The surface to cover here is a shallow, mostly greasy patch on the target, Molybdenum ABC transporter ATP-binding protein from Comamonas (the chain shown may be one domain of it). A helix runs through the middle, offering alanines and valines with a glutamate among them. Beside it sit a short stretch containing a phenylalanine and a threonine, a proline-containing loop near the start of the chain, and a loop near the far end that carries an aspartate. The binder is a 67-residue helical minibinder. Everything below, structures and binding calls alike, is computed from predicted models; nothing has been measured at the bench.

Target sequence: MSTAMTPPLAALIYPDERHDIEDLLEGVARRLQQSGRRVGGLVHRQSCYANGNKCMRLVDLRSRQQFEMTEDLGTASRACSLNPQALARASVVLRQALADGVELAVVNCFGQLEAAGGGFVQEIAAFVEAGIPVITAVAARHEAGWQSFTGGAFVRLPVDEQALLHWCHQQLQREDQGDQSC
Starting binder sequence: PETLLEKIRKLRELAAELARKDVEKAVEKAEKEGDKEAEKIAREGRFDIFRVVLFLYALEEKVEKAQ

Co-folded model of the target and the binder:
């Protein structure tokens, strides 16, 4: 019986043009939740404001509540602006998920903020340090920052639902065995 | 006697505890005091310890496969 732990951190590194990553990760999270597992985290979704500016929303995987990460600066600016209150709220969602004892977390946006050492890197680290498995998605343009953040010690998964589910079940089984040890 | 795997797990747990309790306090202190250089150093150390935790997970796997 193996008791060894692989790093509880997995990433899908995907081509920048791929558009279905958030659906894939949310689907995996929902299947695990339907089987009774406590899965938390955040999945982002992109859309457009009426004027064509990009909008990013985050979905809390436990409550299903959504909130905007961007602000529409109107016609005076084309720049997508991140909402500071939304970033703070997203951090609270993740910290609460950890405190409530989720068994696995999905944090699907390792992007420019995280590559620069900000965004949700502290929350990702906290999950991993607590031994809670984390799946994230990393666009290929941010892979160098991801490698620097992790020191290369993570599990690279293919962009494939079966591979994701297999890894997740593997991690959850290891947690079950650890919990049953007295 | 304590196995190598058990020693690695204990070190990993200690590193994780250090990150949560001692290093996060150092970051908070530097922020409150407005010392930007101390804050930068503390944050870099915070993630150095995170990478140590990840390394110890990977080391545990390699040691188990070698046995």
């Amino acid at each position: 019986m193996s008791t060894a732990m692989t790093p509880p951190l997995a990433a899908l590194i995907y081509p920048d043009e791929r558009h279905d990553i958030e659906d894939l990760l949310e689907g995996v999270a929902r299947r695990l939740q339907q089987s009774g597992r406590r899965v938390g985290g955040l999945v982002h979704r992109q859309s457009c404001y009426a004027n064509g500016n990009k909008c990013m929303r985050l979905v809390d995987l436990r409550s299903r509540q959504q909130f905007e990460m961007t602000e529409d600066l109107g016609t005076a600016s084309r720049a997508c602006s991140l909402n500071p209150q939304a970033l703070a709220r997203a951090s609270v969602v993740l910290r609460q998920a950890l405190a409530d004892g989720v068994e696995l977390a999905v944090v699907n946006c390792f992007g420019q903020l995280e590559a620069a050492g900000g965004g949700f890197v502290q929350e990702i680290a906290a999950f991993v340090e607590a031994g809670i498995p984390v799946i994230t998605a990393v666009a290929a343009r941010h892979e160098a920052g991801w490698q620097s953040f992790t020191g290369g010690a993570f599990v690279r998964l293919p962009v494939d639902e079966q591979a994701l589910l297999h890894w997740c079940h593997q991690q959850l089984q290891r947690e079950d065995q650890g919990d049953q040890s007295c | 006697p304590e196995t190598l795997l058990e020693k690695i797990r204990k070190l990993r747990e200690l590193a994780a505890e250090l990150a949560r309790k001692d290093v996060e306090k150092a970051v908070e202190k530097a922020e409150k005091e407005g010392d930007k250089e101390a804050e930068k150093i503390a944050r870099e150390g915070r993630f150095d310890i995170f990478r140590v935790v990840l390394f110890l997970y990977a080391l545990e796997e390699k040691v188990e496969k070698a046995q």

In the starting model, the binder's helix 2 does most of the work. Its Phe47, Phe50 and Leu54 lie against target residues including Val121, Ala125, Val128 and Phe149. Arg46 forms a salt bridge with target Glu129, and the side chain of Arg51 hydrogen-bonds to the target backbone at Ser148 and Phe149. Further along, Tyr57 covers Met5, Thr6, Pro7 and Pro8. Helix 1 contributes less, mainly Ala16 against Glu129. Each design below changes two residues of the current lead, which at the outset is this starting binder.

The first design is Tyr57Lys + Glu60Ala, both on helix 2. Tyr57 covers the target's Met5 to Pro8 stretch, and Glu60 rests on Met5. The Tyr57Lys + Glu60Ala variant is predicted to show much reduced binding to the target, so the starting binder remains the lead. The model no longer places the binder confidently, so there are no new contacts to read. A plausible reason is that lysine gives up the aromatic ring that suits a proline-rich loop, though Glu60Ala may share the blame.

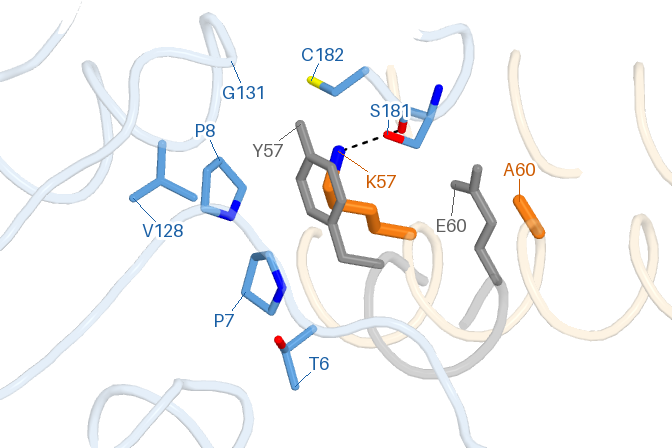
Close-up of Tyr57Lys + Glu60Ala near target residues Thr6, Pro7, Pro8 and Val128, with the old side chains gray, the new ones orange and the target's residues blue. The close-ups each come from a single predicted structure, whose polar contacts are dashed; some don't hold up in repeat predictions, and the text doesn't count them.

Next comes Arg9Glu + Glu64Ala. Arg9, on helix 1, only brushes target Thr3, while the Glu64 side chain, late in helix 2, hydrogen-bonds to the backbone of Ala4 and rests against it. Scoring Arg9Glu + Glu64Ala suggests roughly unchanged predicted binding, and the current lead stays. Neither new residue keeps a steady contact. Perhaps this edge of the interface contributes little, although two small effects could also be cancelling out.

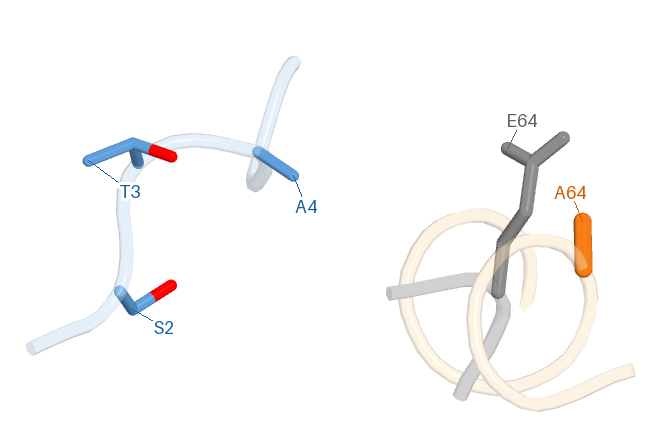
Close-up of Glu64Ala near target residues Ser2, Thr3 and Ala4.

Arg46Trp + Arg51Ala goes to the middle of the interface. Arg46 holds the salt bridge with target Glu129; Arg51 hydrogen-bonds to the backbone of Ser148 and Phe149 and lies along Phe149, Thr150 and Gly151. From what the model says, Arg46Trp + Arg51Ala likely diminishes binding, and by a lot, so the lead is unchanged. The binder loses its confident placement. Both mutations remove a positive charge, and the alanine is also too short to replace arginine's contacts, which probably matters, but the pair can't be split.

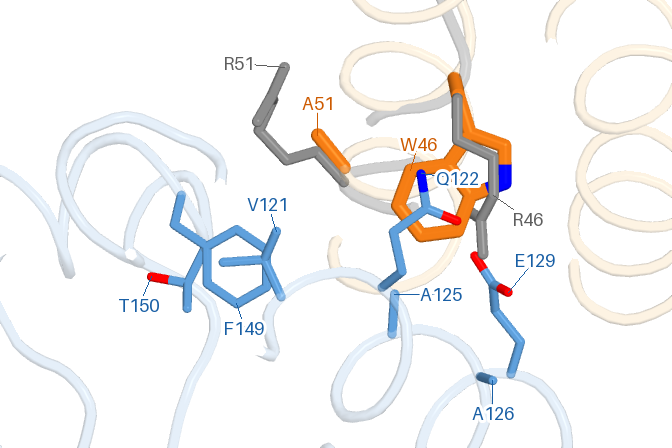
Close-up of Arg46Trp + Arg51Ala, modelled onto the earlier design's pose, near target residues Gln122, Glu129, Phe149 and Thr150.

The fourth design, Tyr57Asp + Glu61Phe, returns to the end of helix 2. Tyr57 still covers Met5 through Pro8, and Glu61 sits against Thr6. Annotation for Tyr57Asp + Glu61Phe: predicted strongly affinity-reducing, and the starting binder is kept. Again the model has no trustworthy placement to offer. Aspartate is small and charged where a broad ring had covered prolines, which likely hurts; the added phenylalanine next door evidently doesn't compensate.

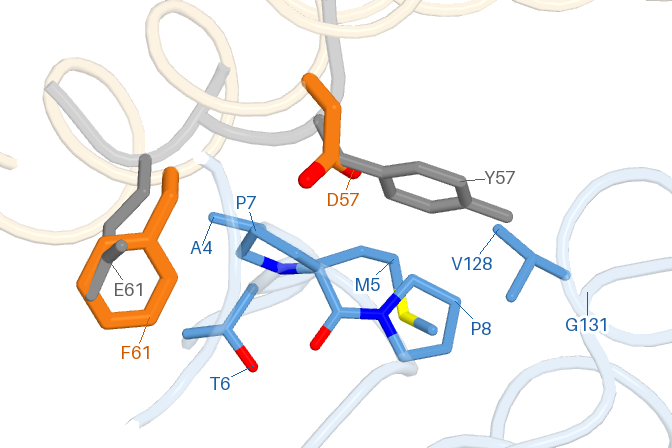
Close-up of Tyr57Asp + Glu61Phe, modelled onto the earlier design's pose, near target residues Met5, Thr6, Pro7 and Pro8.

Arg9Lys + Glu13Lys moves to helix 1. Arg9 brushes Thr3, and Glu13 has no steady contact with the target. The Arg9Lys + Glu13Lys variant is predicted to show improved binding to the target, and it becomes the current lead. Lys13 now lightly touches target Asp179, and over on helix 2 Phe55 gains contacts with Gly151 and Ala153. The likely reason is charge: position 13 swaps an acid for a base close to an acidic target residue. Arg9Lys keeps its charge, and its own share is unclear.

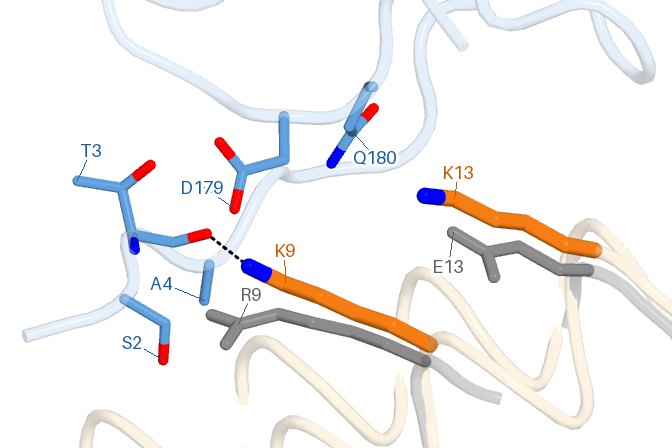
Close-up of Arg9Lys + Glu13Lys near target residues Thr3, Ala4, Asp179 and Gln180.

On that new lead, Ala16Gly + Arg46Asn changes two residues that both meet target Glu129: Ala16 packs against it from helix 1, and Arg46 forms its salt bridge from helix 2. Scoring Ala16Gly + Arg46Asn suggests far poorer predicted binding, so the lead stays put. Gly16 and Asn46 make only light contact, with Glu129 and Gln122 respectively. Leu54 picks up Val128, but Phe55 lets go of Gly151 and Ala153. Neutral asparagine can't replace a salt bridge, a likely part of the cost, though this pair alone doesn't prove it.

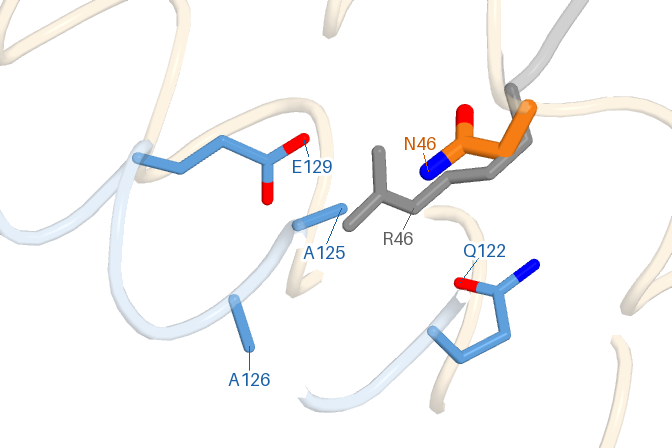
Close-up of Arg46Asn near target residues Gln122, Ala125, Ala126 and Glu129.

Arg12Gln + Glu61Gln takes a charge off each helix. Arg12 has no steady target contact, and Glu61 lightly touches Ala4, Met5 and Thr6. From what the model says, Arg12Gln + Glu61Gln likely diminishes binding sharply, and the lead is retained. Oddly, Gln61 sits more firmly on Met5 and Thr6 than the glutamate did. The contacts don't explain this result, and it's a good reminder that more local touching need not mean a better predicted binder.

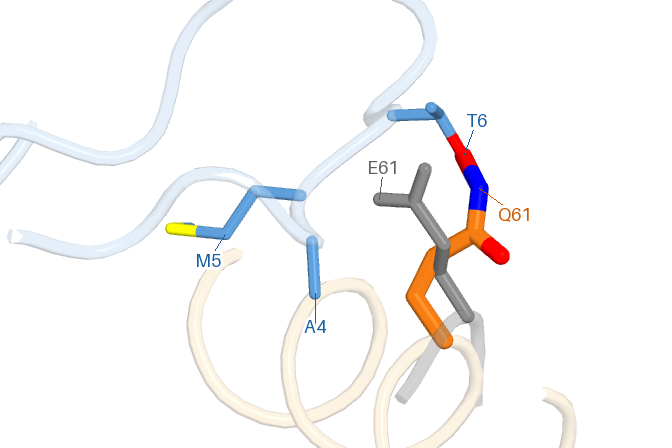
Close-up of Glu61Gln near target residues Ala4, Met5 and Thr6.

With Arg46Lys + Glu64Asp, both charges are kept while the side chains change. Arg46 has its salt bridge to target Glu129, and Glu64 merely brushes Thr3. Annotation for Arg46Lys + Glu64Asp: predicted affinity-reducing, a plain loss rather than a collapse, and the lead holds. Lys46 only grazes Gln122 and Glu129, and Asp64 touches nothing steadily. Phe50 and Val53 lose Glu129, Phe55 loses Gly151, and Leu54 gains Val128. It seems a positive charge at 46 is not enough if the side chain doesn't hold the salt bridge.

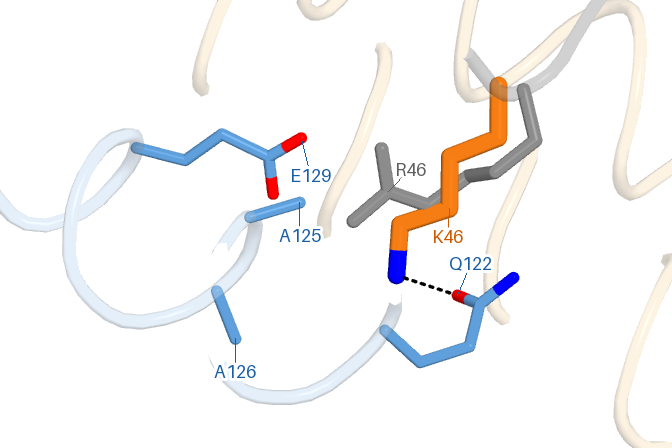
Close-up of Arg46Lys near target residues Gln122, Ala125, Ala126 and Glu129.

Ala16Gly + Glu24Gln stays entirely on helix 1. Ala16 packs against target Glu129, and Glu24 has no steady contact. The Ala16Gly + Glu24Gln variant is predicted to show improved binding to the target, and it takes over as the current lead. Gly16 just grazes Glu129 and Gln24 lightly touches Gln122, but Ala19 now packs on Glu129, and Arg20 on Ala126 and Glu129. One reading is that a smaller residue at 16 lets its neighbors closer; removing a negative charge at 24, on the side facing Glu129, may help too. The pair can't be separated.

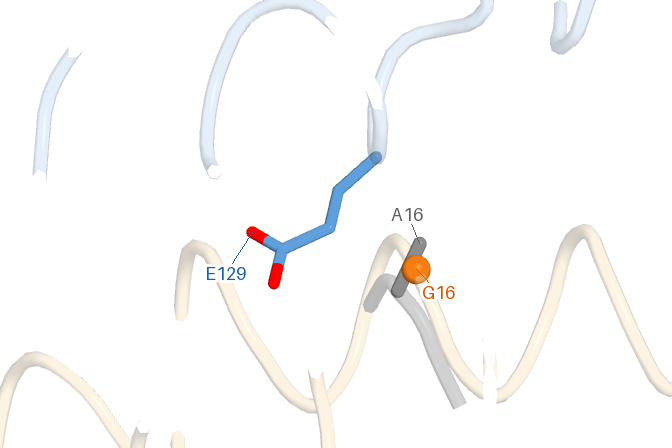
Close-up of Ala16Gly near target residue Glu129.

On this lead, Lys25Gly + Arg46Asn pairs a residue with no steady target contact, Lys25, with the salt-bridging Arg46. Scoring Lys25Gly + Arg46Asn suggests much poorer predicted binding, and the lead survives. Asn46 does find a hydrogen bond to target Gln122, Gln24 gains one to Glu129, and Leu54 reaches Val128, while Arg20 loses Ala126. The new polar contacts apparently don't repay the lost salt bridge, though Lys25Gly may add to the damage.

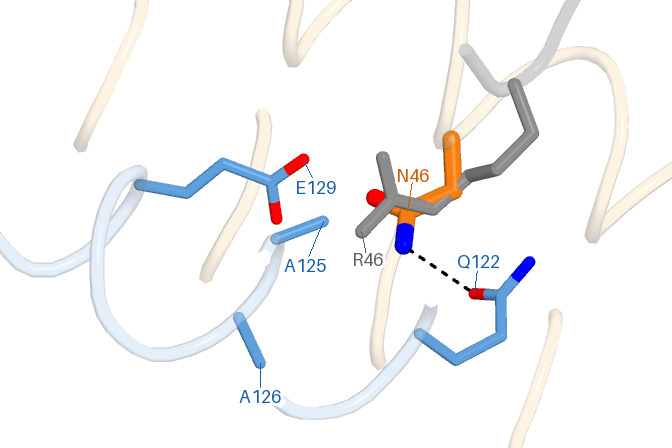
Close-up of Arg46Asn near target residues Gln122, Ala125, Ala126 and Glu129.

Arg46Asn + Asp48Glu tries the same asparagine beside a different partner; Asp48 has no steady target contact, and neither does its replacement. From what the model says, Arg46Asn + Asp48Glu likely diminishes binding, plainly but not drastically, so the lead is unchanged. Asn46 only grazes Gln122. Arg20 forms a salt bridge with Glu129 but gives up its packing there and on Ala126, Ala19 also leaves Glu129, Gln24 packs on Gln122, and Arg43 hydrogen-bonds to the backbone of Gly117. The interface rearranges around the missing arginine, seemingly without fully making up for it.

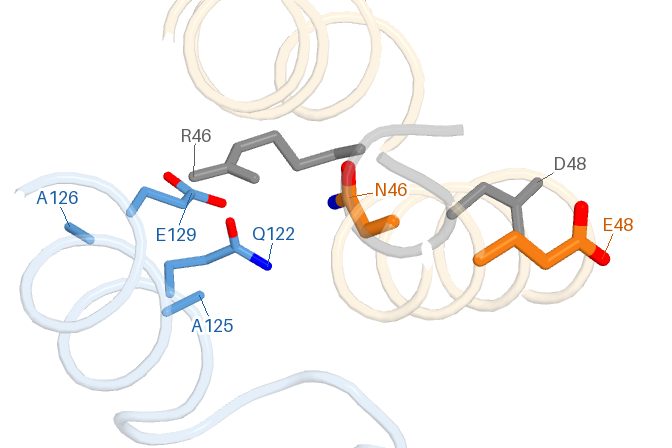
Close-up of Arg46Asn + Asp48Glu near target residues Gln122, Ala125, Ala126 and Glu129.

Arg20Phe + Leu54Ile touches both helices. Arg20 packs on target Ala126, Glu129 and Ala130, while Leu54 fits among Pro7, Leu9, Thr150 and Ala153. Annotation for Arg20Phe + Leu54Ile: predicted strongly affinity-reducing, and the lead remains. Confidence in the binder's placement is gone. Phenylalanine drops the positive charge near Glu129, which is a likely cost; isoleucine is as greasy as leucine but shaped differently, and whether that matters can't be told from this pair.

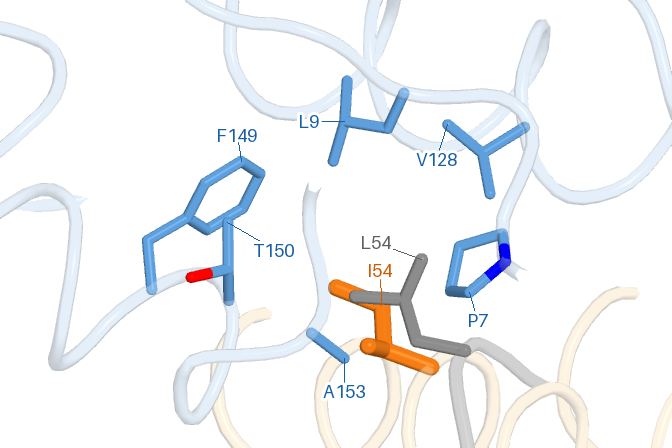
Close-up of Leu54Ile near target residues Pro7, Leu9, Thr150 and Ala153.

Gln24Thr + Phe50Trp follows. Gln24 lightly touches target Gln122, whereas Phe50 is well packed against Ala125, Val128, Glu129 and Phe149. The Gln24Thr + Phe50Trp variant is predicted to show greatly reduced binding to the target, leaving the lead in place. The model gives no dependable placement. Tryptophan is aromatic too, but larger, so crowding at an already filled spot is the likelier culprit, with Gln24Thr not ruled out.

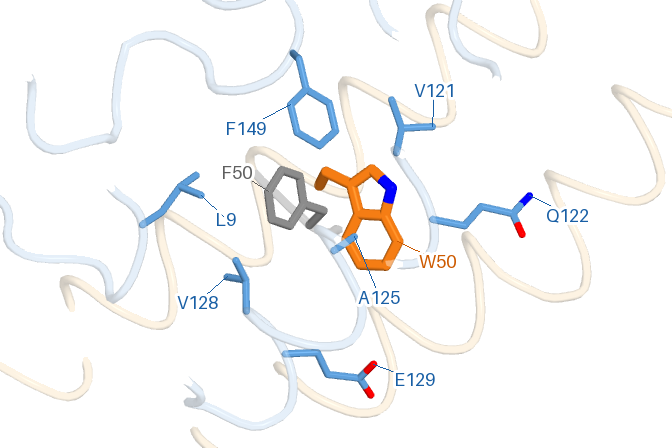
Close-up of Phe50Trp near target residues Ala125, Val128, Glu129 and Phe149.

Leu54Gln + Phe55Leu alters two neighbors on helix 2. Leu54 packs on Pro7, Leu9, Thr150 and Ala153, and Phe55 on Gly151 and Ala153. Scoring Leu54Gln + Phe55Leu suggests far poorer predicted binding, and the lead carries on. The Gln54 side chain hydrogen-bonds to the backbone of Ala153 and packs there, but its other contacts go, and Leu55 reaches nothing steadily. Arg51 also loses its packing on Phe149 and Thr150, and Glu61 its hydrogen bond to Thr6. A polar side chain in a greasy spot plus a smaller one beside it probably costs more than one hydrogen bond returns.

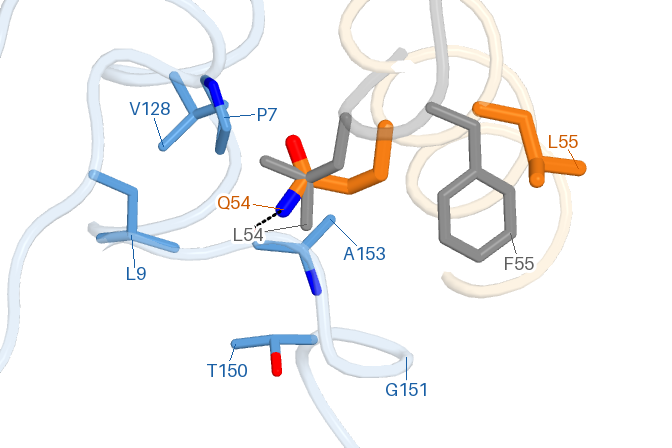
Close-up of Leu54Gln + Phe55Leu near target residues Pro7, Leu9, Thr150, Gly151 and Ala153.

Lys9Arg + Lys13Ala revisits helix 1. In the current lead, Lys9 forms a salt bridge with target Asp179, and Lys13 lightly touches Gln180 and Ser181. From what the model says, Lys9Arg + Lys13Ala likely diminishes binding by a wide margin, so the lead stands. Neither Arg9 nor Ala13 keeps a steady contact, Ala19 leaves Glu129, and Phe55 leaves Gly151 and Ala153. Arginine keeps the charge but not the salt bridge, and alanine removes a second positive charge nearby; both may count.

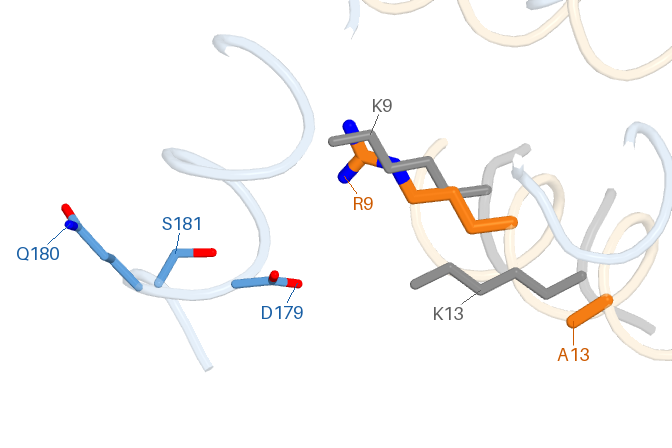
Close-up of Lys9Arg + Lys13Ala near target residues Asp179, Gln180 and Ser181.

Lys9Phe + Lys13Thr changes the same two lysines, with the same starting contacts, to uncharged residues. Annotation for Lys9Phe + Lys13Thr: predicted strongly affinity-reducing, and the lead is not displaced. Phe9 and Thr13 hold nothing steadily. Ala19 loses Glu129, Leu54 loses Pro7, and Phe55 loses Gly151. Losing both positive charges beside an acidic residue is the simplest explanation.

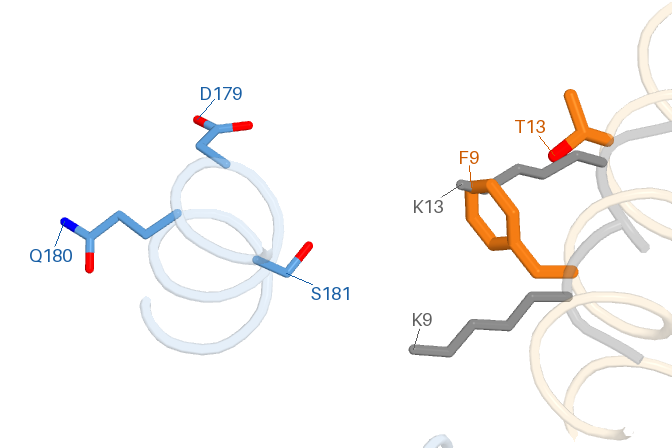
Close-up of Lys9Phe + Lys13Thr near target residues Asp179, Gln180 and Ser181.

That leaves the Ala16Gly + Glu24Gln design as the overall best. It differs from the starting binder by Arg9Lys, Glu13Lys, Ala16Gly and Glu24Gln, all on helix 1, and its predicted binding is far better than the starting binder's.

Final binder sequence: PETLLEKIKKLRKLAGELARKDVQKAVEKAEKEGDKEAEKIAREGRFDIFRVVLFLYALEEKVEKAQ

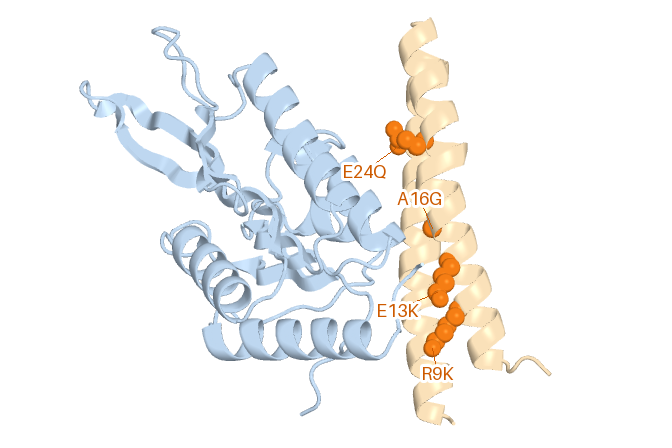
The whole final complex, with the target in pale blue, the binder in pale orange and the side chains that differ from the start shown as orange spheres.

So what does this target want? The predictions favor a greasy, well-fitted core on helix 2: Phe47, Phe50, Leu54 and Phe55 against the target's central helix, Phe149 and the Thr150 to Ala153 stretch. Phe47 was never varied, so its importance is read from contacts alone. Avoid polar side chains at 54, and be wary of larger ones at 50.

Around that core, the acidic spots call for positive charge. Arginine at 46 looks best for Glu129: asparagine, lysine and tryptophan all come with predicted losses, asparagine beside three different partners. Lysines at 9 and 13 suit the Asp179 end, though they were only ever changed together. Arg20 and Arg51 also look worth keeping, on thinner evidence. At 57, keep the tyrosine over the proline loop; lysine and aspartate both accompany large predicted losses.

Position 16 seems to tolerate glycine, since that mutation sits in the best design, and the far end at 64 looks forgiving of alanine. Leave 61 as glutamate for now, because both designs that change it do much worse, without a clear reason. Almost every lesson here comes from paired mutations, so testing them singly is the sensible way to firm them up.